# Mutating a minibinder against Sjogrens syndrome scleroderma autoantigen 1

The target is Sjogrens syndrome scleroderma autoantigen 1 from Thermofilaceae.

Target sequence: MRACVWQSVLVPSVLENWENMSGEKAVITRMATLLKSGATMLNELCPVCKVPLFRLKTGEVLCPSCGQRFVLVSSDEEEIRARTALTLRNLEATVVEKIEFLRRKVAETESLDELIDAGKALATFLQVLEQARRVRISEQAPSG

Starting binder sequence: MSKEEILRRLRQIASFFRSRKEENPEYTEEAEEIIENIERAIERLEEMEDLDEDELEELGEAVLMDFLSLIYELR

Predicted structure:
């Protein structure tokens, strides 16, 4: 099993509080709290902190020392699948933002040329969004 | 925590130390001693029948904290 790091955005004040309470005893206490909550202690180590990772009931895997989230993969094929799913979700978010921009352009422009161009772009991005969602959903619905 | 949950968690900690032993042969003696102590603690907990639920939970958490603290020795 190999850990793949996901970048997460943490609130700085939360990080500062953890640092002020950091130390072996604080991390051990968080481990015990995670176990009490039903999390599973894994044999895989955080690549930065070198403490065991914990899998929550939600399926998320995190480090009790730094709070970094991870995806554990058992093969290169699973790693590629996980990266593909992440990439598709990021693509969908970007496309939605561009669709919102284009919607505003269509509502605000009085130029026929700009209106036609924005409409064509909207049609294209709606197709991209549909295809990305179809691919993502087919990967989440295994046979059965 | 119930007694069964405490036992399950102790077994998870033992599994971690078995993994560390396999990956780091220089830790074999220390890891085996820790694993044996965990297994002994499991046996003691299984044999306890006159347990106050609050005392069991406090004892279980103290035992878990002690073994969790040893992770920093063999990580």
């Amino acid at each position: 099993m190999r850990a793949c790091v996901w970048q997460s955005v943490l609130v700085p004040s939360v990080l500062e509080n953890w640092e002020n309470m950091s130390g072996e005893k604080a991390v051990i206490t968080r481990m015990a709290t995670l176990l009490k909550s039903g999390a599973t202690m894994l044999n895989e180590l955080c690549p930065v902190c070198k403490v065991p990772l914990f899998r929550l009931k939600t399926g998320e895997v995190l480090c009790p020392s730094c709070g970094q989230r991870f995806v554990l993969v058992s093969s290169d094929e699973e790693e590629i699948r996980a990266r593909t799913a992440l990439t598709l979700r990021n693509l969908e978010a970007t496309v939605v933002e561009k669709i919102e921009f284009l919607r505003r352009k269509v509502a605000e422009t009085e130029s026929l040329d700009e209106l036609i161009d924005a409409g064509k772009a909207l049609a294209t991005f709606l197709q991209v969004l549909e295809q990305a969602r179809r691919v993502r959903i087919s990967e989440q619905a295994p046979s059965g | 925590m119930s007694k069964e949950e405490i036992l399950r968690r102790l077994r998870q900690i033992a599994s971690f130390f078995r993994s560390r032993k396999e990956e780091n042969p220089e830790y074999t003696e220390e890891a085996e001693e820790i694993i044996e102590n965990i297994e002994r603690a499991i046996e003691r907990l299984e044999e306890m029948e006159d347990l106050d639920e609050d005392e069991l939970e406090e004892l279980g958490e103290a035992v878990l904290m002690d073994f969790l603290s040893l992770i920093y020795e063999l990580r």

Nothing here is measured in a laboratory: structures and outcomes alike are computed predictions.

## Step 1

The starting design, as the current lead, receives I13D, R20G and M65F. In helix 1, I13 and R20 graze target M41 and L45, respectively; in helix 3, M65 rests on target I28, T29 and A32. With these mutations, the binder is predicted to bind far less tightly.

No reliable pose emerges. A charge beside a hydrophobic patch, a helix-loosening glycine or a rigid ring replacing flexible methionine could each be responsible.

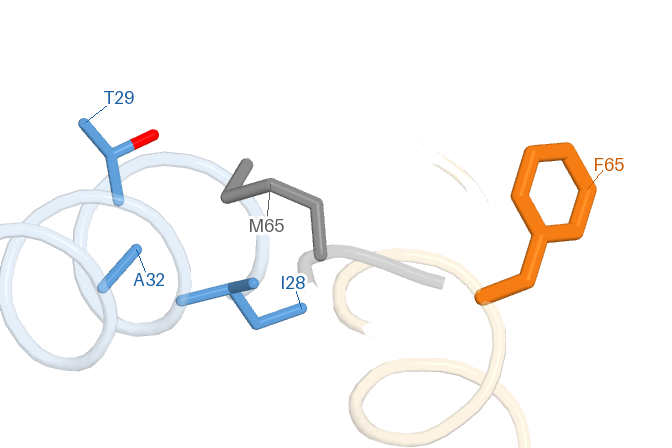
M65F overlaid on the earlier pose near target I28, T29 and A32, with the old side chain gray, the new one orange and target residues blue. Dashes in these pictures mark polar contacts in a single prediction; the text counts only contacts that most of the models share.

## Step 2

M65E and Y72E alter helix 3, where M65 covers target I28, T29 and A32 and Y72 lies against target E24, V27, I28 and V51. The variant's predicted engagement with the target fades sharply.

Its placement is uncertain. Carboxylates are costly to bury against nonpolar residues, and target E24 may also repel the new E72.

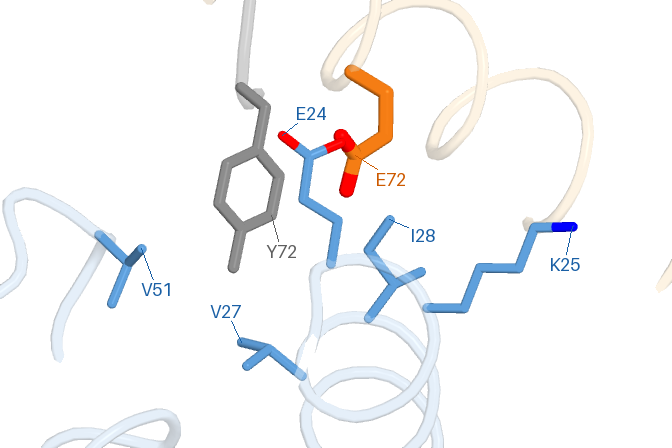
Y72E overlaid on the earlier pose near target E24, V27, I28 and V51.

## Step 3

R9H and Y72H come next. Binder R9, in helix 1, lies against target L35 and hydrogen-bonds to its backbone, while Y72 covers target E24, V27, I28 and V51. Introduced together, the histidines give a severely compromised predicted affinity.

The complex has no dependable geometry. Histidine may be too small and polar for the surface under Y72, though the mutations are not separated here.

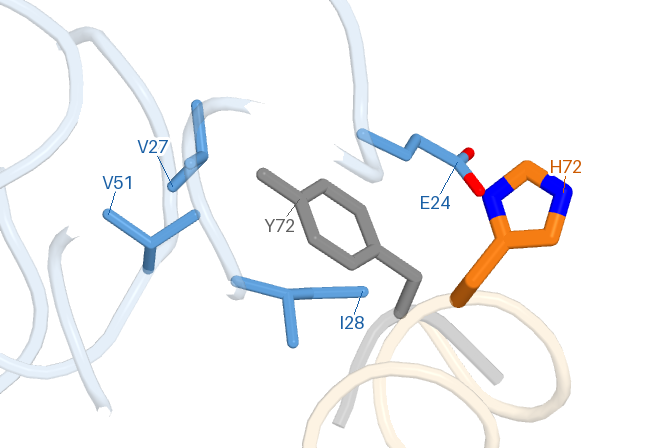
Y72H overlaid on the earlier pose beside target E24, V27, I28 and V51.

## Step 4

L68W, I71A and Y72H rework helix 3. L68 sits on target M31, A32 and L35, I71 on target M41 and P52, and Y72 on the patch around target I28. Adding these mutations is expected to make binding much weaker.

No convincing pose is found. Tryptophan may crowd a site suited to leucine, while alanine and histidine give up hydrophobic surface.

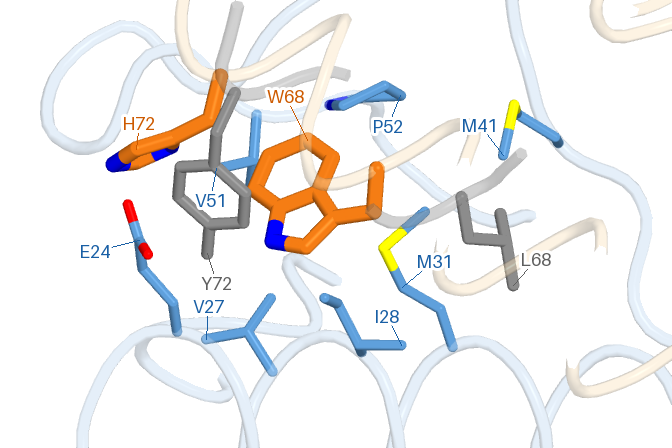
L68W and Y72H with target residues including I28, M31, M41 and V51.

## Step 5

This step combines F16Y, T28A and E57D. Binder F16, in helix 1, nestles against target M41, L45 and P52, and its backbone hydrogen-bonds to target N43. Binder E57, in helix 3, forms a salt bridge with target K36; T28, in helix 2, has no lasting contact. On balance, the set is a predicted loss for binding.

Y16 keeps the packing without the backbone bond, and D57 loses the bridge, perhaps through shorter reach. Binder M65 leaves target T29 and A32, while binder I13 and S69 gain contact with target M41 and I28, respectively. No single cause is isolated.

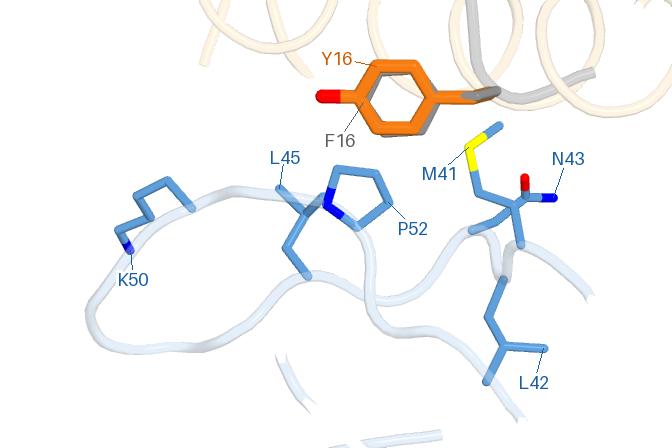
F16Y among target M41, N43, L45 and P52.

## Step 6

The mutations are R9H, Y72F and R75Y. Binder R9 holds target L35, Y72 covers the patch around target I28, and terminal R75 leans on target K50 while hydrogen-bonding to the backbone of C49. With all three, the binder is predicted to bind about as tightly, and the lead stays.

H9 preserves the contacts of arginine, F72 adds target M31, and Y75 bonds to the backbone of target K50 instead. Position 72 seems able to spare its hydroxyl, and the tolerance of R9H here casts suspicion on Y72H in step 3.

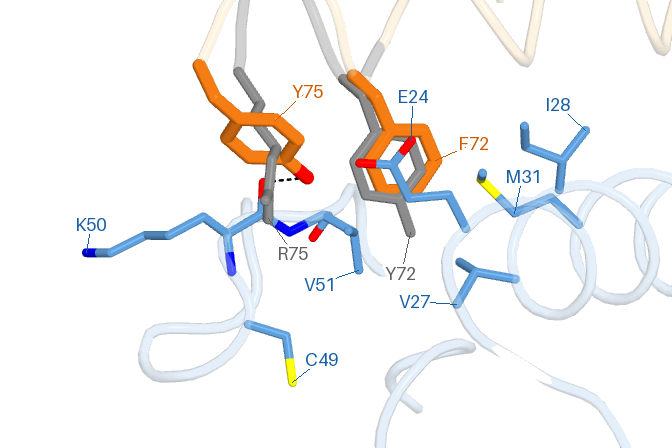
Y72F and R75Y near target I28, M31, C49, K50 and V51.

## Step 7

F16P and E57H replace the binder's ring on target M41, L45 and P52 and one of its salt-bridge partners for target K36. The variant's engagement with the target is predicted to fall steeply.

No pose can be trusted. Proline removes the aromatic surface and probably disrupts helix 1, while histidine cannot supply a negative charge.

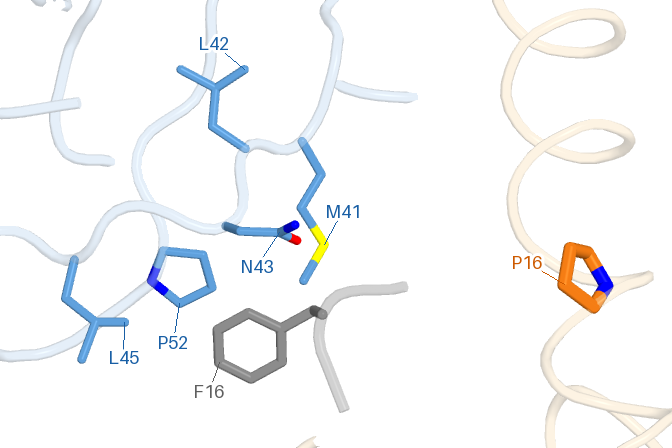
F16P overlaid on the earlier pose near target M41, L45 and P52.

## Step 8

R20F, E61W and S69I are tried together. Binder R20 and S69 only brush target L45 and I28, respectively, whereas E61, in helix 3, forms a salt bridge with target K36. Introduced into the binder, they leave predicted affinity badly compromised.

The binder finds no settled position. Added bulk may obstruct the fit, and tryptophan forfeits the charge pair.

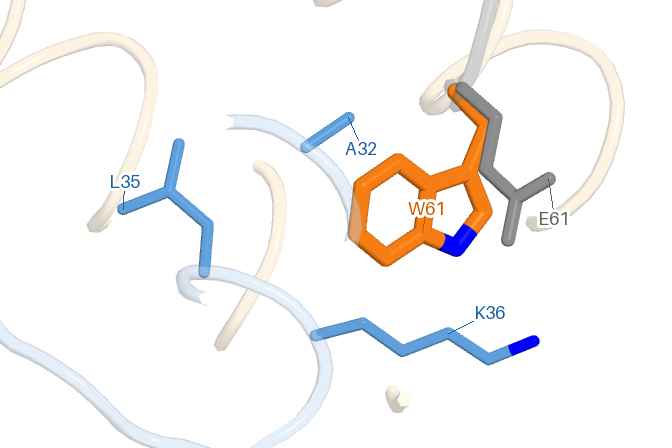
E61W overlaid on the earlier pose near target A32, L35 and K36.

## Step 9

R9K, E61L and L68D change the binder's contacts with target L35, with K36, and with the M31, A32 and L35 patch, respectively. Adding them should, by prediction, make binding far weaker.

The pose is again unreliable. Aspartate on a hydrophobic patch is the likeliest problem, although leucine at 61 also gives up the salt bridge.

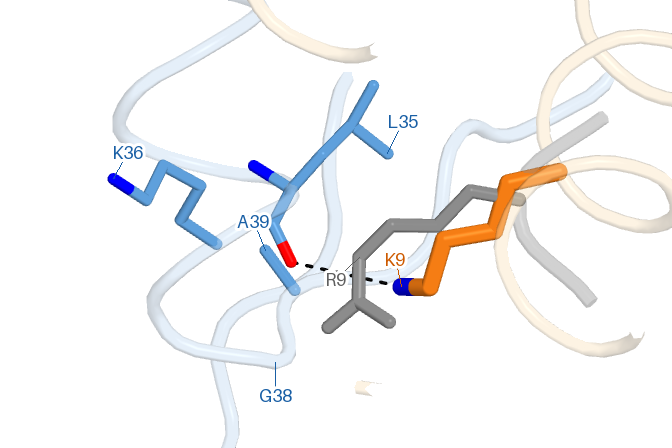
R9K beside target L35, K36, G38 and A39.

## Step 10

L7I and F16Y both fall in helix 1. L7 has no persistent target contact, while F16 meets target M41, L45, P52 and the edge of N43. Taken together, they are a predicted gain for binding, and the variant becomes the current lead.

Y16 keeps the ring packing without the backbone bond to target N43, and I7 stays off the interface. Binder R9 now also touches target G38 and bonds to the backbone of A39, which may help. Since F16Y also accompanied a loss in step 5, tyrosine cannot simply take the credit.

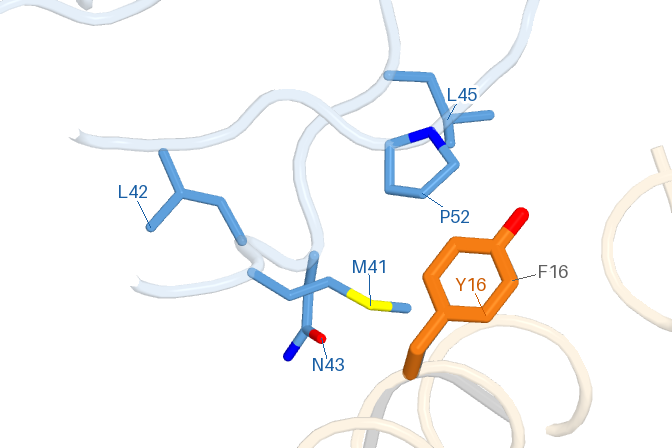
F16Y with target M41, L42, N43, L45 and P52.

## Step 11

Q12M, Y16F and E33R are applied to this lead. Binder Q12, in helix 1, skims target L35, A39, T40 and M41; Y16 rests on target M41, L45 and P52; E33, in helix 2, has no regular contact. With these mutations, the binder is predicted to bind less tightly.

M12 settles on target T40 and M41, F16 keeps the ring contacts, and binder R20 reaches target L45. However, binder R9 releases target G38 and A39, and I71 leaves target M31, which may outweigh the new packing.

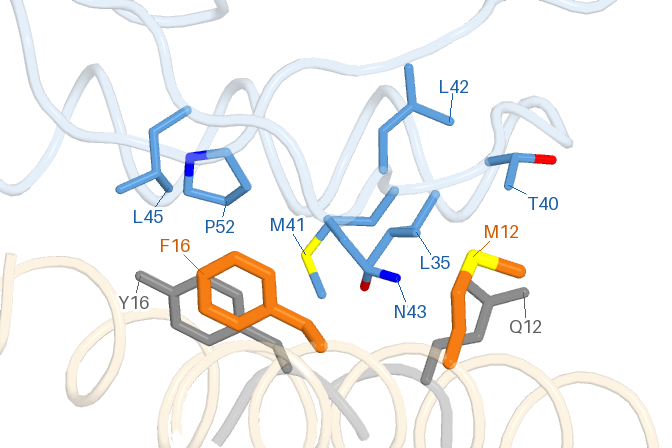
Y16F and Q12M near target T40, M41, L45 and P52.

## Step 12

The next set is R9A, N37D and E61D. Binder R9 touches target L35 and G38 and bonds to the backbones of L35 and A39. E61 pairs with target K36, and N37, in helix 2, has no stable contact. The variant's predicted engagement intensifies, making it the current lead.

A9 retains only the packing on target L35, which binder I13 now joins. D61 keeps the salt bridge, D37 stays off the interface, and binder M65 leaves target A32. The arginine's hydrogen bonds thus seem dispensable. Helix-friendly alanine may allow a closer fit, but its effect is not isolated.

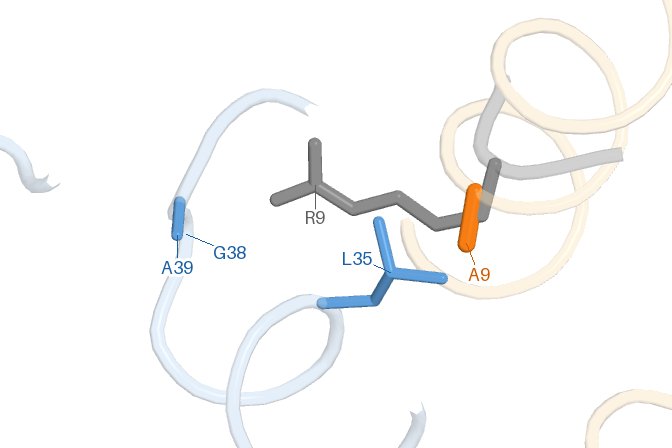
R9A next to target L35, G38 and A39.

## Step 13

Q12M and Y16F return without E33R. In this lead, Q12 lies on target T40 and bonds to the backbone of M41, while Y16 covers target M41, L45 and P52. Introduced into the binder, the pair leaves predicted affinity essentially conserved, and is not kept.

F16 makes the same contacts, and M12 trades the hydrogen bond for packing on target M41. The loss in step 11 may therefore reflect E33R or the different background.

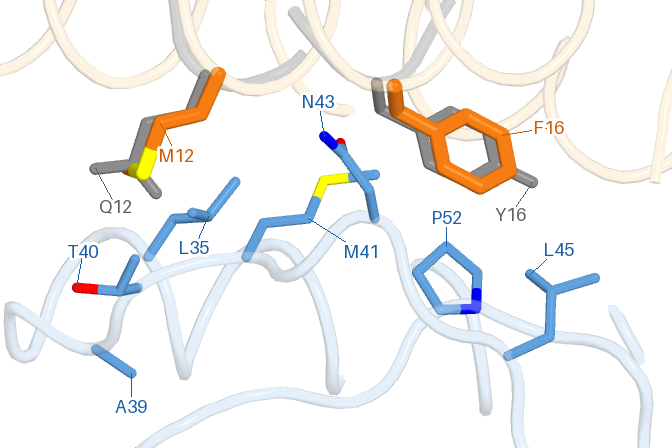
Y16F and Q12M with target T40, M41, N43, L45 and P52.

## Step 14

M1Q, Y16F and S19H are combined. Binder M1, at the N terminus, touches target K36, Y16 occupies its site on target M41, L45 and P52, and S19, in helix 1, meets target N43. Adding these mutations is expected to make binding tighter, and the variant becomes the current lead.

All three new residues keep those partners. Binder R8 gains contact with target G38, while E57 loses its bridge to target K36. Histidine may cover the polar N43 better than serine does, but the contacts do not single out a cause.

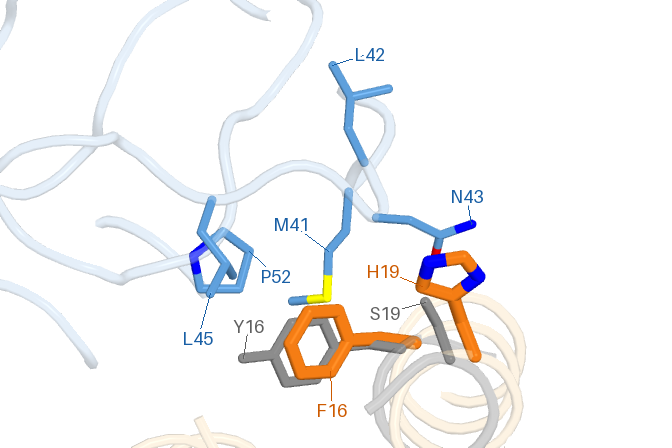
Y16F and S19H near target M41, N43, L45 and P52.

## Step 15

Q1W and F16W change the binder residues resting on target K36 and on target M41, L45 and P52. On balance, they are a large predicted loss for binding.

W1 still touches target K36, but W16 misses target L45. Binder R8 lets go of target G38, and D61 loses its bridge to target K36, although E57 regains one and L68 reaches target I28. Tryptophan may be too large for the site at 16, shifting the binder.

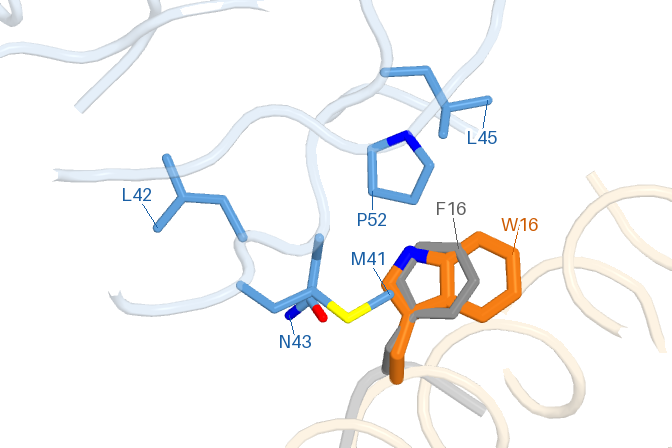
F16W among target M41, N43, L45 and P52.

## Step 16

E47G in helix 2 and V63L in helix 3 replace binder residues with no sustained target contact. With both, the binder is predicted to bind about as tightly, so the lead is unchanged.

Neither new residue engages the target, which probably explains the tolerance.

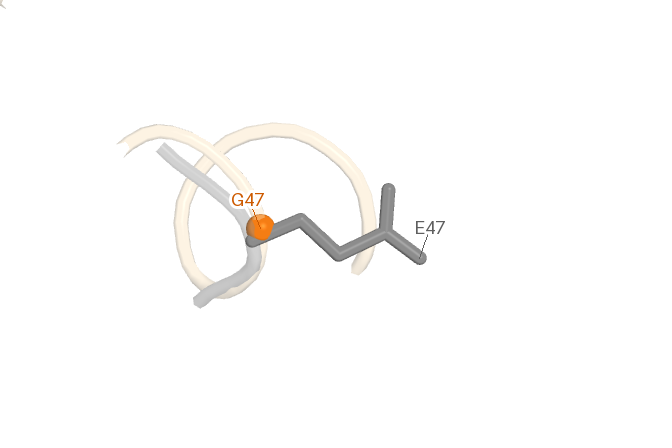
E47G, with no target residue near enough to draw.

## Step 17

This step brings Q1M, Q12M and E73A. Binder Q1 touches target K36, Q12 lies on target L35 and T40 and bonds to the backbone of M41, and E73, in helix 3, has no steady partner. The variant's predicted engagement fades.

M1 keeps its contact, but M12 retains only target T40. Binder R8 leaves target G38 and L64 leaves target K36, while I13 gains target M41 and E57 bridges to target K36. Unlike in step 13, methionine offers no new packing for the lost hydrogen bond, which may contribute.

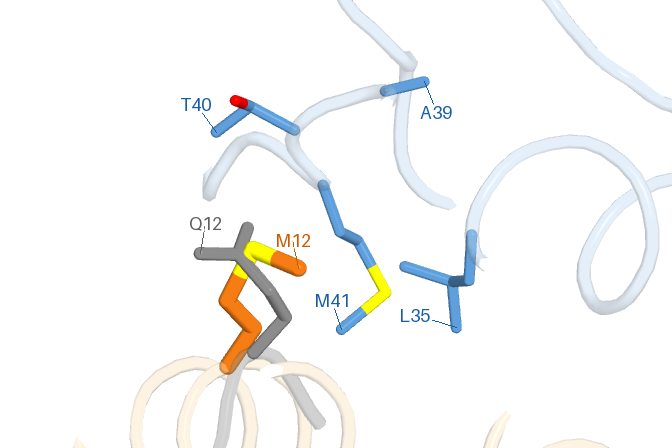
Q12M beside target L35, A39, T40 and M41.

## Step 18

Q1M, H19A and I71V alter the binder's contacts with target K36, with N43, and with M41 and P52, respectively. Introduced together, they compromise predicted affinity.

Each keeps its partners, though alanine and valine offer less surface and may fit less snugly. Binder R75 loses its bond to the backbone of target C49 and gains contact with target V51. The bridge from binder E57 to target K36 returns, again without rescuing predicted binding.

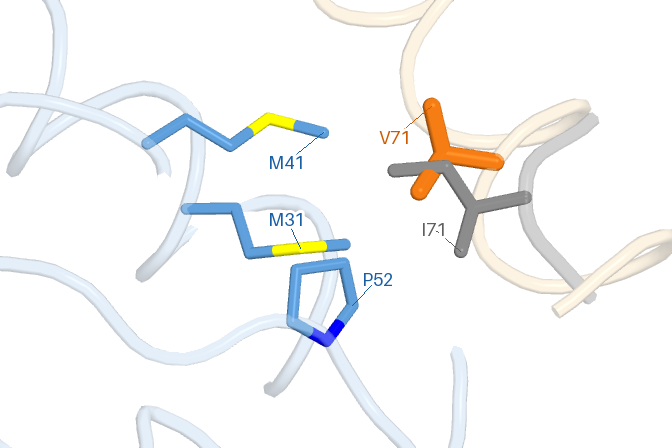
I71V near target M31, M41 and P52.

## Step 19

I7V, L45V and D50G change binder residues in helix 1, helix 2 and the following loop, none in regular contact with the target. Adding them is expected to make binding scarcely different, and the lead stays.

The replacements also remain off the interface, where such changes seem easily absorbed.

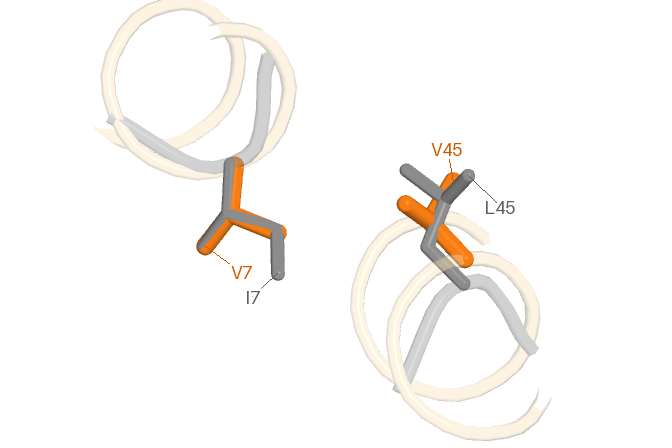
Binder mutations I7V and L45V, with no target residue near enough to draw.

## The final design

The best design is the lead from step 14, with a confidently modelled interface and far better predicted binding than the start. It carries M1Q, L7I, R9A, S19H, N37D and E61D, with position 16 back at phenylalanine.

Final sequence: QSKEEIIRALRQIASFFRHRKEENPEYTEEAEEIIEDIERAIERLEEMEDLDEDELEELGDAVLMDFLSLIYELR

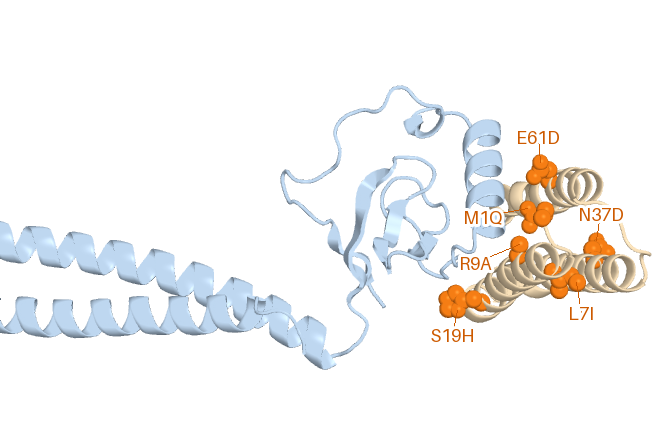
The whole final complex, with the target pale blue, the binder pale orange and side chains that differ from the start as orange spheres.

## What this target wants from a binder

The predictions favor a hydrophobic core supplied by helices 1 and 3. Binder position 16 suits phenylalanine or tyrosine against target M41, L45 and P52, and position 72 suits either ring near target I28 and V51. Between them, the favored design keeps M65 on target I28, L68 on target M31, A32 and L35, and I71 on target M41 and P52. Alanine suffices at 9, sharing target L35 with binder I13.

Around this core, the predictions favor polar partners: an acid at 61 for target K36, with Q1 nearby; R8 and Q12 for the target backbone from G38 to M41; H19 against target N43; and R75 at target C49 and K50. The salt bridge from binder E57 appears optional.

They disfavor acids at 13, 65, 68 and 72, histidine at 72, proline at 16, tryptophan at 16 or 68, smaller residues at 71 and nonpolar residues at 61. Because every mutation arrived with others, these preferences remain inferences from combinations.